# Reworking a Nanobody Against an Anti-Sigma Factor Antagonist

The target is an anti-sigma factor antagonist from Mycolicibacterium; the sequence shown may be one domain of it.

Target sequence: MVVLTATGVIDSTTAPALYGAAAVAVKKDPEGFVFDFTTVELLTSAGIQVLITTMRMLGPDVGFAVAADGPATSRQLETTGVTEHIGLHPTLERALDAVTGRSAQS

Starting nanobody, numbered sequentially along the chain shown: QVQLVESGGALVQPGGSLRLSCAASGFTSRLSLVRWYRQAPGKEREWVAGMNLVRDRTSYEDSVKGRFTISRDDARNTVYLQMNSLKPEDTAVYYCNVEGVYLYWGQGTQVTVSS

Computed backbone of the complex, before any changes:
Amino acid sequence: MVVLTATGVIDSTTAPALYGAAAVAVKKDPEGFVFDFTTVELLTSAGIQVLITTMRMLGPDVGFAVAADGPATSRQLETTGVTEHIGLHPTLERALDAVTGRSAQS
Amino acid sequence: QVQLVESGGALVQPGGSLRLSCAASGFTSRLSLVRWYRQAPGKEREWVAGMNLVRDRTSYEDSVKGRFTISRDDARNTVYLQMNSLKPEDTAVYYCNVEGVYLYWGQGTQVTVSS
Repeated sequence: MVVLTATGVIDSTTAPALYGAAAVAVKKDPEGFVFDFTTVELLTSAGIQVLITTMRMLGPDVGFAVAADGPATSRQLETTGVTEHIGLHPTLERALDAVTGRSAQS
Repeated sequence: QVQLVESGGALVQPGGSLRLSCAASGFTSRLSLVRWYRQAPGKEREWVAGMNLVRDRTSYEDSVKGRFTISRDDARNTVYLQMNSLKPEDTAVYYCNVEGVYLYWGQGTQVTVSS
């Protein structure tokens, strides 16, 4: 299980570092992967691209979710339609439950 | 300043072989996904082969499986498509597509299979 926590602004200047951390973590063949964006102040299109690329690096056999609950983060993900492909949860605990299958009975 | 340069396209007889190259330069982040696409005249661009560089996995379209092989040279930051047993229906412009922080396309290399 991997949890990547980010804070502050995820834009074109900070997104490459987040991508690099994600790639390193994916290389370890995690059983599940969560981005914790609950303390992110602003998620821009560059940050959304990192989410999409990370999902593609993991492939369909690895659980993947994002934790976010703010107007500059979760609302952006919903508005772009990315949540049709990436699970969005209001807390880290719920995102972890979804990735490990604990929120799904059996 | 990011560049993708495909090369290796040529005119070849049916049954022949070609090796395409996709050289990536100017990237500040590692690449994670590489794909080859092709587009024949009057047709839509179609996916041919892909390599997940982070998870070390490859995949192929059914019509090329067993004939085409995607590979890489880590030292040169270059990805290859070895094409064997070429057929006239393989005639197309071949495009390299790479993904890291962003997604990039090359300009293409022409492969023509004709007697």

Every structure and every change in binding described here is computed by a model; none has been measured.

## 1. L to R at position 31, V to M at position 54

This candidate makes two replacements in the binder: L to R at position 31, in CDR1, and V to M at position 54, in CDR2. It comes out far behind the starting design in the prediction. In that design L31 only grazes the target's Y19, while V54 rests against V26, K27 and M57. The model cannot place the new side chains with confidence, so their contacts are unknown. One likely factor is charge: R31 adds a positive group to a surface that already contains K27 and R56. The two replacements are not separated, and the starting design remains the working design.

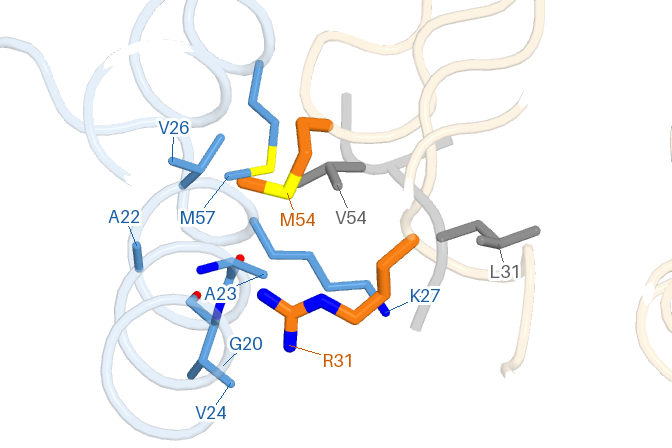
Close-up of L31R and V54M, with the old side chains in gray, the new ones in orange and target residues, including V26, K27 and M57, in blue. These views use one predicted model apiece and draw its polar contacts as dashes; a bond that most other predictions lack is treated as absent in the text.

## 2. N to G at position 52, R to F at position 55

Both replacements fall in CDR2: N to G at position 52 and R to F at position 55. Predicted binding is much weaker. The side chain of N52 hydrogen-bonds to the backbone of the target's M57. R55 does more, forming salt bridges with D29 and D61, lying against V26 and L58, and hydrogen-bonding to the backbone of L58. Glycine has no side chain to replace the first bond, and phenylalanine has no charge to offer the two aspartates, which probably accounts for much of the loss. The new pose is too uncertain to show which change costs more. The working design is unchanged.

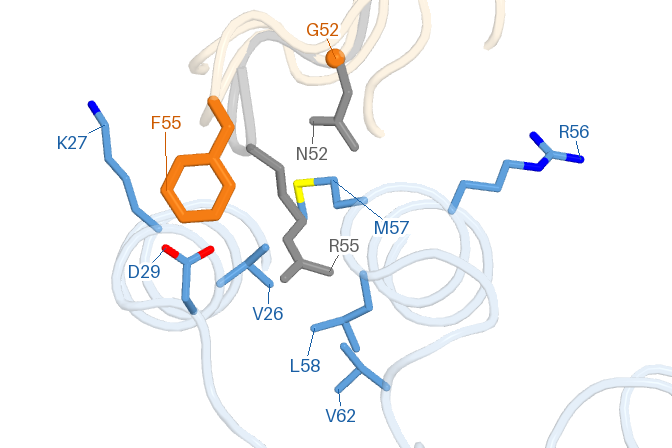
Close-up of N52G and R55F beside target residues V26, D29, M57 and L58.

## 3. L to W at position 31, R to P at position 55

Here L becomes W at position 31 in CDR1, and R becomes P at position 55 in CDR2. The candidate falls far behind in the prediction. L31 has little contact to lose, only a light touch on Y19. R55 has its salt bridges to D29 and D61, its bond to the backbone of L58 and its packing on V26 and L58. Proline is uncharged and cannot form those salt bridges, a probable reason for the drop. The large aromatic ring at position 31 may also contribute, but no reliable pose shows where it goes. The starting design is kept.

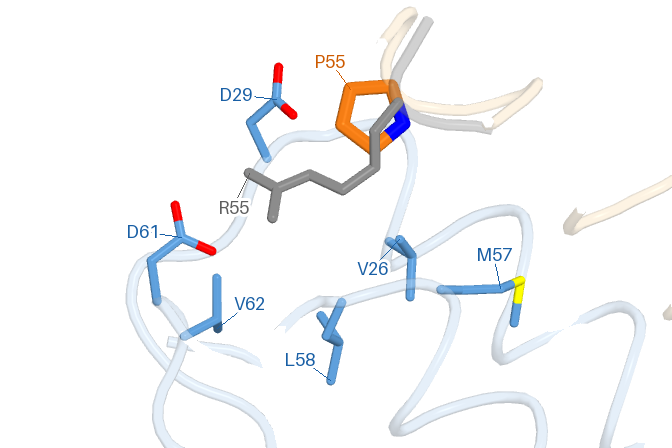
Close-up of R55P beside target residues V26, D29, L58 and D61.

## 4. L to T at position 31, S to K at position 32

Two neighbors in CDR1 change together: L to T at position 31 and S to K at position 32. Predicted binding is much weaker. S32 hydrogen-bonds to the target's Y19 and sits against both Y19 and M57, whereas L31 hardly meets the target. Lysine is much longer than serine and positively charged, so it may not suit the small space that serine occupies. That remains an inference, because the model settles on no dependable position for either new residue. Neither replacement is carried forward.

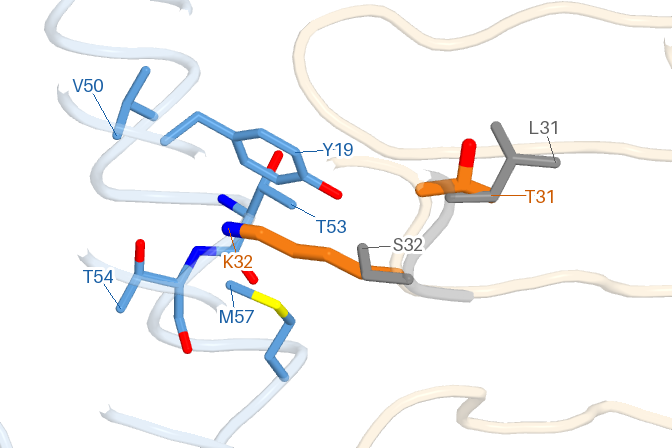
Close-up of L31T and S32K beside target residues Y19, V50, T53 and M57.

## 5. Y to P at position 102

A single replacement in CDR3 turns Y into P at position 102. The candidate comes out far behind in the prediction. Y102 makes only light contact with the target's S12, A46 and Q49, so lost contact alone does not explain so large a drop. Proline restricts the backbone, and it may disturb the neighboring CDR3 residues E99, G100 and V101, which do hold the target. The uncertain new pose cannot confirm this. Y102 stays in the working design.

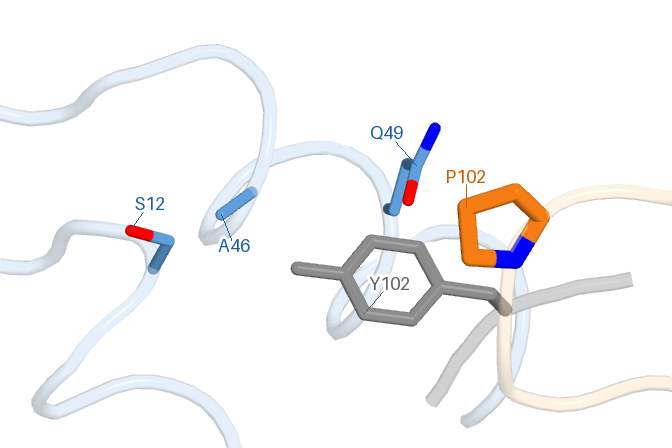
Close-up of Y102P beside target residues S12, A46 and Q49.

## 6. L to M at position 31

This candidate carries one replacement, L to M at position 31 in CDR1. It comes out behind in the prediction, though by less than the candidates before it. Leucine and methionine are both nonpolar and similar in size, and L31 merely brushes Y19. The contacts therefore do not explain the result, and the model offers no trustworthy new pose to examine. L31 is retained.

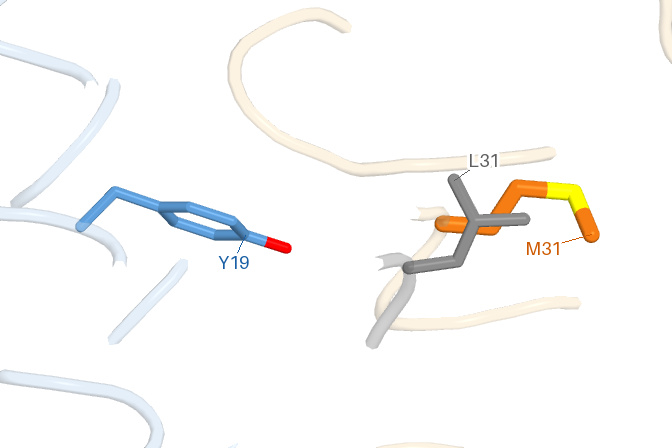
Close-up of L31M beside target residue Y19.

## 7. S to L at position 29, R to Y at position 55

The replacements are S to L at position 29, in CDR1, and R to Y at position 55, in CDR2. Predicted binding is much weaker. S29 lies against the target's Y19, and R55 holds D29 and D61 through salt bridges while also engaging V26 and L58. Tyrosine can hydrogen-bond, but it carries no positive charge to pair with the aspartates, and this probably hurts. The share due to S29L is unknown, since the two changes arrive together and the new pose is unclear. The working design is still the starting one.

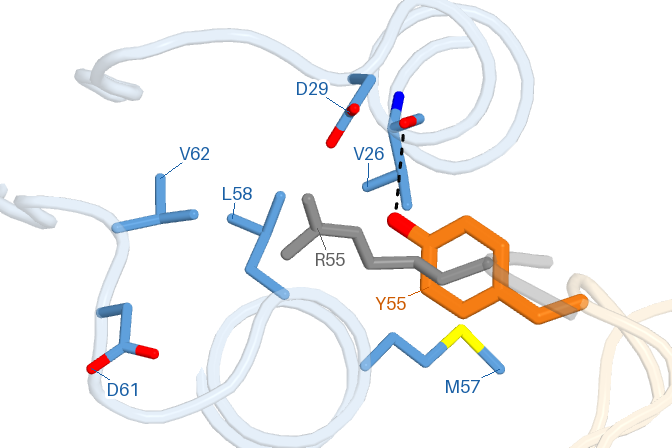
Close-up of R55Y beside target residues V26, D29, L58 and D61.

## 8. V to I at position 101

In CDR3, V becomes I at position 101. The candidate comes out ahead in the prediction and becomes the new working design. V101 rests on the target's P16 and Y19. I101 keeps both contacts, and its backbone now hydrogen-bonds to T53. Elsewhere, R30 gains packing on Y19 and A23. Isoleucine is slightly larger than valine and just as nonpolar, so it probably fills this greasy patch a little better. As the only replacement, it accounts for the whole predicted gain.

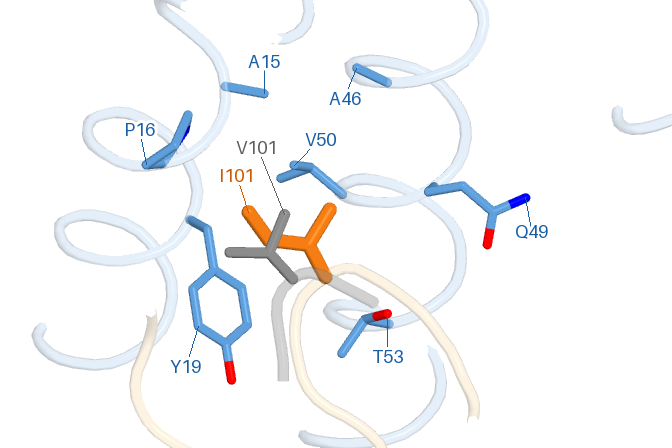
Close-up of V101I beside target residues A15, P16, Y19, V50 and T53.

## 9. R to P at position 55, R to E at position 57

With I101 in place, two CDR2 arginines are replaced: R to P at position 55 and R to E at position 57. Predicted binding is much weaker. In the working design R55 forms a salt bridge with D29, packs on V26 and bonds to the backbone of L58, while R57 lightly touches D29 and D61. The changes remove two positive charges facing aspartates and add a negative one, so repulsion is a likely cause. The model gives no firm pose, and the two effects cannot be divided. Both arginines stay.

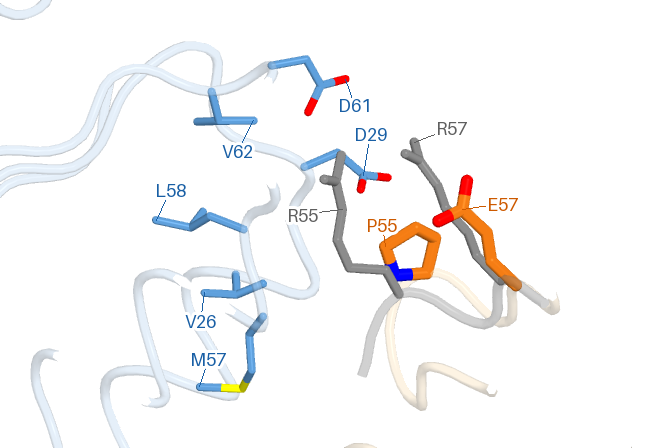
Close-up of R55P and R57E beside target residues V26, D29, L58 and D61.

## 10. L to P at position 31, G to T at position 100

This candidate combines L to P at position 31, in CDR1, with G to T at position 100, in CDR3. It comes out ahead in the prediction, and both replacements enter the working design. Neither site changes much in its own contacts: P31 still only skims Y19, and the backbone of T100 keeps the hydrogen bond to T53 that G100 made. The differences lie elsewhere. R55 gains packing on L58, and I101 gains packing on A15 and Q49, while R30 loses its packing on Y19 and A23. Proline and threonine both allow the backbone less freedom than the residues they replace, which may steady the loops. Which one matters more is not shown.

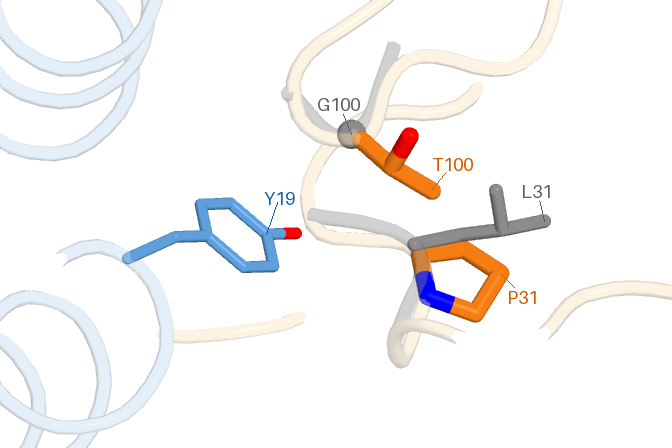
Close-up of L31P and G100T beside target residue Y19.

## 11. R to Y at position 30, L to N at position 103

The replacements are R to Y at position 30, in CDR1, and L to N at position 103, in CDR3. The candidate comes out far behind in the prediction. Yet the listed contacts hardly move: the backbone at position 30 still hydrogen-bonds to Y19, and position 103 still only grazes R56. The contacts do not explain the loss, and with two changes made at once neither can be blamed. R30 and L103 remain.

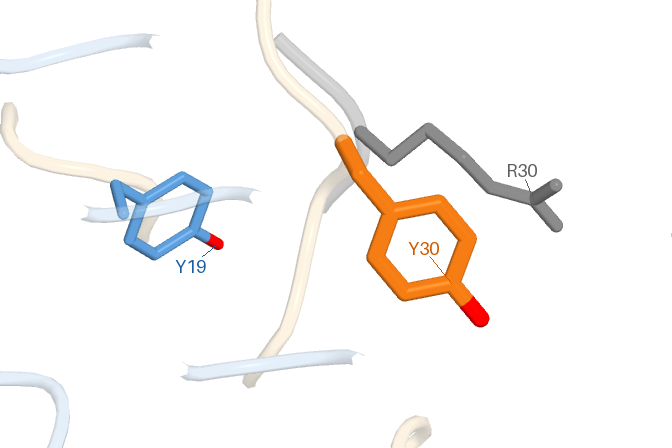
Close-up of R30Y beside target residue Y19.

## 12. S to I at position 29, R to Y at position 30

Tyrosine returns at position 30, this time in place of R alongside S to I at position 29, both in CDR1. The candidate comes out ahead in the prediction, and both replacements are carried forward. The loop engages the target differently. I29 no longer has the steady contact with Y19 that S29 had, Y30 just touches K27, and S32 gives up its hydrogen bonds to Y19 and its packing there. P31 takes over, with a backbone hydrogen bond to Y19 and packing on Y19 and A23. Removing arginine's positive charge from the neighborhood of K27 may help, but the pair is not separated. The same R30Y change fell far behind when paired with L103N, so its effect depends on its partner or is masked by it.

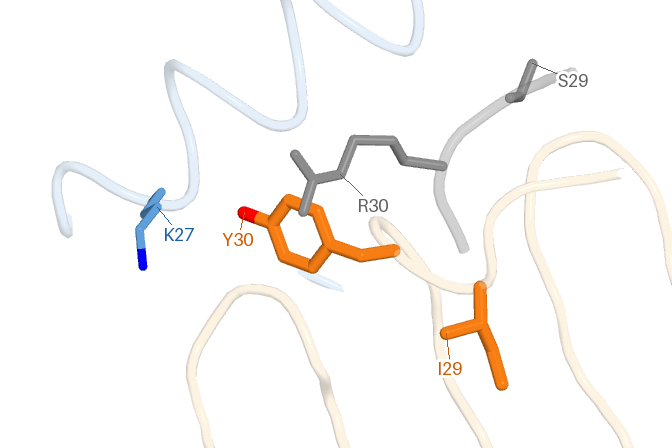
Close-up of S29I and R30Y beside target residue K27.

## 13. V to Y at position 54

One CDR2 residue changes, V to Y at position 54. Predicted binding is much weaker. V54 now nestles against the target's A23, V26, K27 and M57. Tyrosine is far bulkier and brings a polar hydroxyl group, so it probably does not fit where valine does. The new pose is not reliable enough to show what moves. V54 is kept.

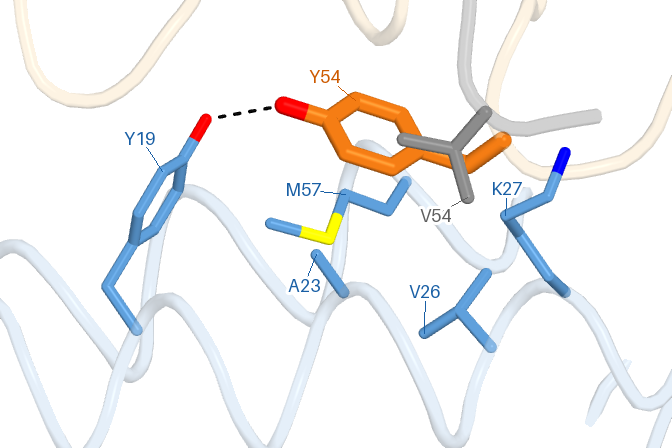
Close-up of V54Y beside target residues A23, V26, K27 and M57.

## 14. S to N at position 32

In CDR1, S becomes N at position 32. The candidate comes out far behind in the prediction. In the current working design S32 has only a slight contact with Y19, so the loss of that contact cannot explain the size of the drop. Asparagine is larger than serine, and the site may have little room for it, but without a confident pose this is only a suggestion. The working design keeps its serine.

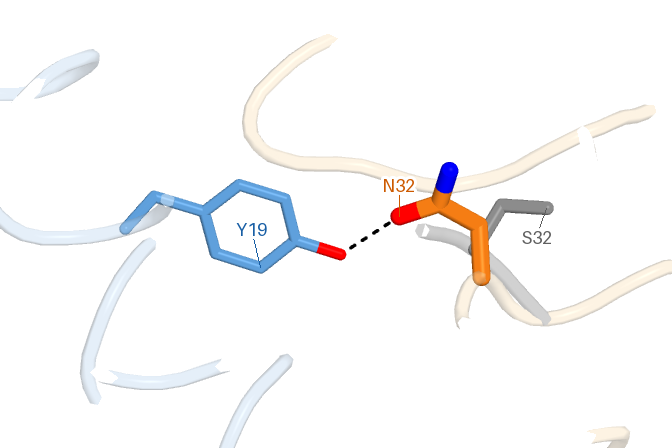
Close-up of S32N beside target residue Y19.

## 15. P to L at position 31

This replacement, P to L at position 31 in CDR1, restores the residue of the starting design while leaving every other accepted change in place. Predicted binding is much weaker. P31 hydrogen-bonds to Y19 through its backbone and packs on Y19 and A23. Leucine is also nonpolar, so greasiness alone is not enough here; proline's compact, rigid ring is a likelier source of the advantage. No dependable contacts are available for L31. P31 stays.

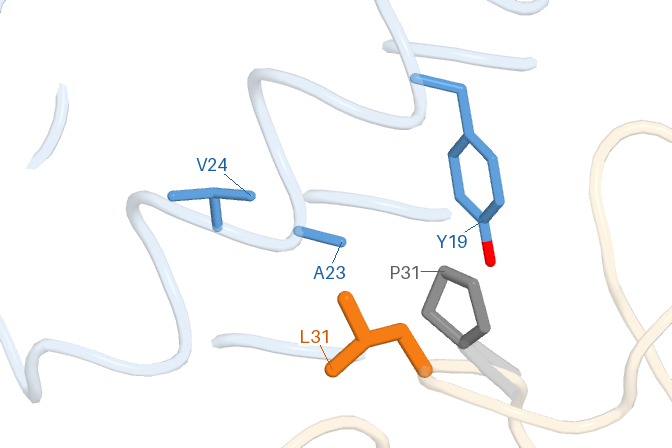
Close-up of P31L beside target residues Y19 and A23.

## 16. P to T at position 31

The same position now changes from P to T. Again the candidate comes out far behind in the prediction. This time the new contacts can be read. The backbone hydrogen bond to Y19 survives, as does packing on A23, but packing on Y19 is gone, and R55 loses its packing on L58. Threonine lacks proline's ring and is more polar, which probably makes it a poorer partner for the face of Y19. Keeping the backbone bond is evidently not sufficient in the model, and P31 is retained.

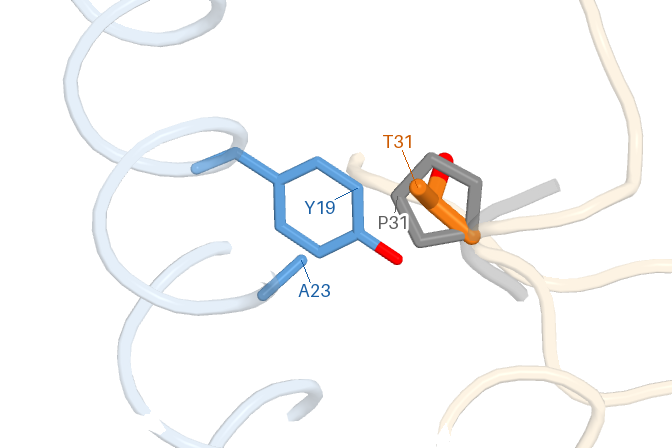
Close-up of P31T beside target residues Y19 and A23.

## 17. Y to R at position 30, P to N at position 31

Two adjacent CDR1 residues change: Y to R at position 30, which restores the starting residue, and P to N at position 31. Predicted binding is much weaker. Y30 has only a faint contact with K27, while P31 supplies the backbone hydrogen bond to Y19 and the packing on Y19 and A23. Arginine brings a positive charge back near K27, and asparagine puts a polar group where a nonpolar ring sat; either could hurt. The model gives no clear pose to separate them. Neither change is adopted.

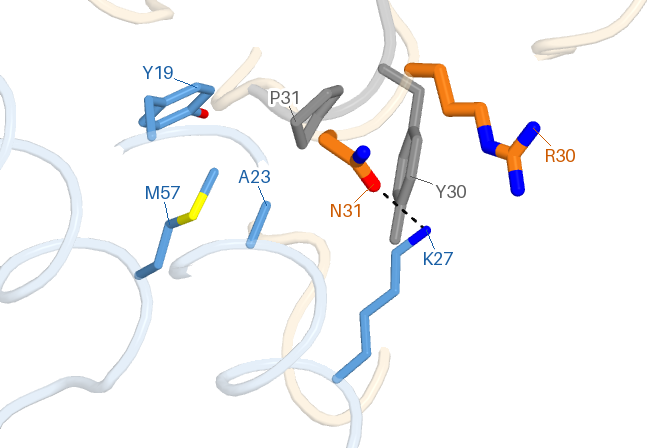
Close-up of Y30R and P31N beside target residues Y19, A23 and K27.

## 18. N to W at position 52, E to W at position 99

Tryptophan replaces two polar residues, N at position 52 in CDR2 and E at position 99 in CDR3. The candidate comes out far behind in the prediction. N52 hydrogen-bonds to the backbone of M57. E99 forms a salt bridge with R56, hydrogen-bonds to Q49 and T53, and packs on T53. Tryptophan has no negative charge to pair with R56, a probable part of the loss, though the cost of each replacement is not isolated and the new pose is uncertain. The working design stands.

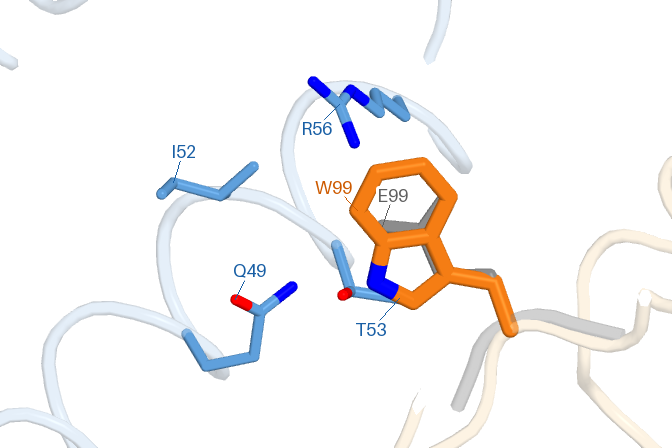
Close-up of E99W beside target residues Q49, T53 and R56.

## The final design

The best design overall is the one reached with S29I and R30Y. It differs from the start by S29I, R30Y, L31P, G100T and V101I, and its predicted binding is much stronger than that of the starting design.

Final nanobody sequence: QVQLVESGGALVQPGGSLRLSCAASGFTIYPSLVRWYRQAPGKEREWVAGMNLVRDRTSYEDSVKGRFTISRDDARNTVYLQMNSLKPEDTAVYYCNVETIYLYWGQGTQVTVSS

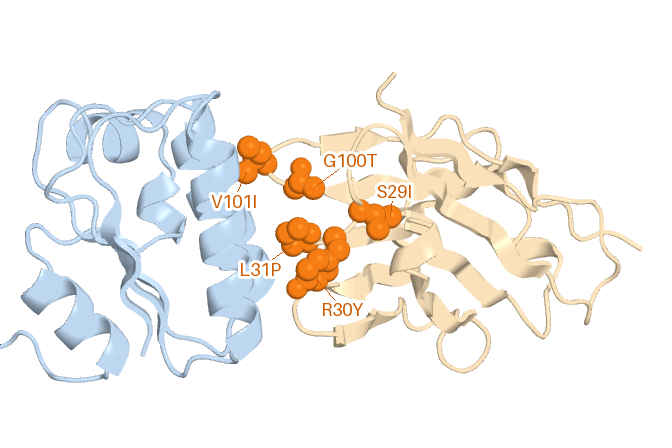
The whole final complex, with the target in pale blue, the binder in pale orange and the side chains that differ from the start shown as orange spheres.

## What this target asks of a binder

The predictions favor a binder that matches charge at the edges of the site and fits small, nonpolar side chains between them. At position 55 they favor arginine, which pairs with D29 and D61 and also reaches V26 and L58. Phenylalanine, tyrosine and proline all fall far behind there, though always with a second change. Glutamate at position 99 suits R56, and asparagine at position 52 suits the backbone of M57; their replacements, too, were only tried in pairs.

The nonpolar positions depend on fit. Isoleucine at position 101, tested alone, is favored over valine against P16 and Y19. Valine at position 54 is favored over tyrosine, and serine at position 32 over asparagine. In the final setting, proline at position 31 is clearly favored over leucine and threonine against Y19 and A23.

Some lessons stay open. Isoleucine 29 and tyrosine 30 are favored as a pair, and threonine 100 arrived together with proline 31, so their separate worth is unknown. What the predictions advise against is losing the charges that face D29, D61 and R56, crowding position 54, and placing proline at position 102. Extra positive charge near K27 and R56 is also best avoided, though that advice rests on paired changes.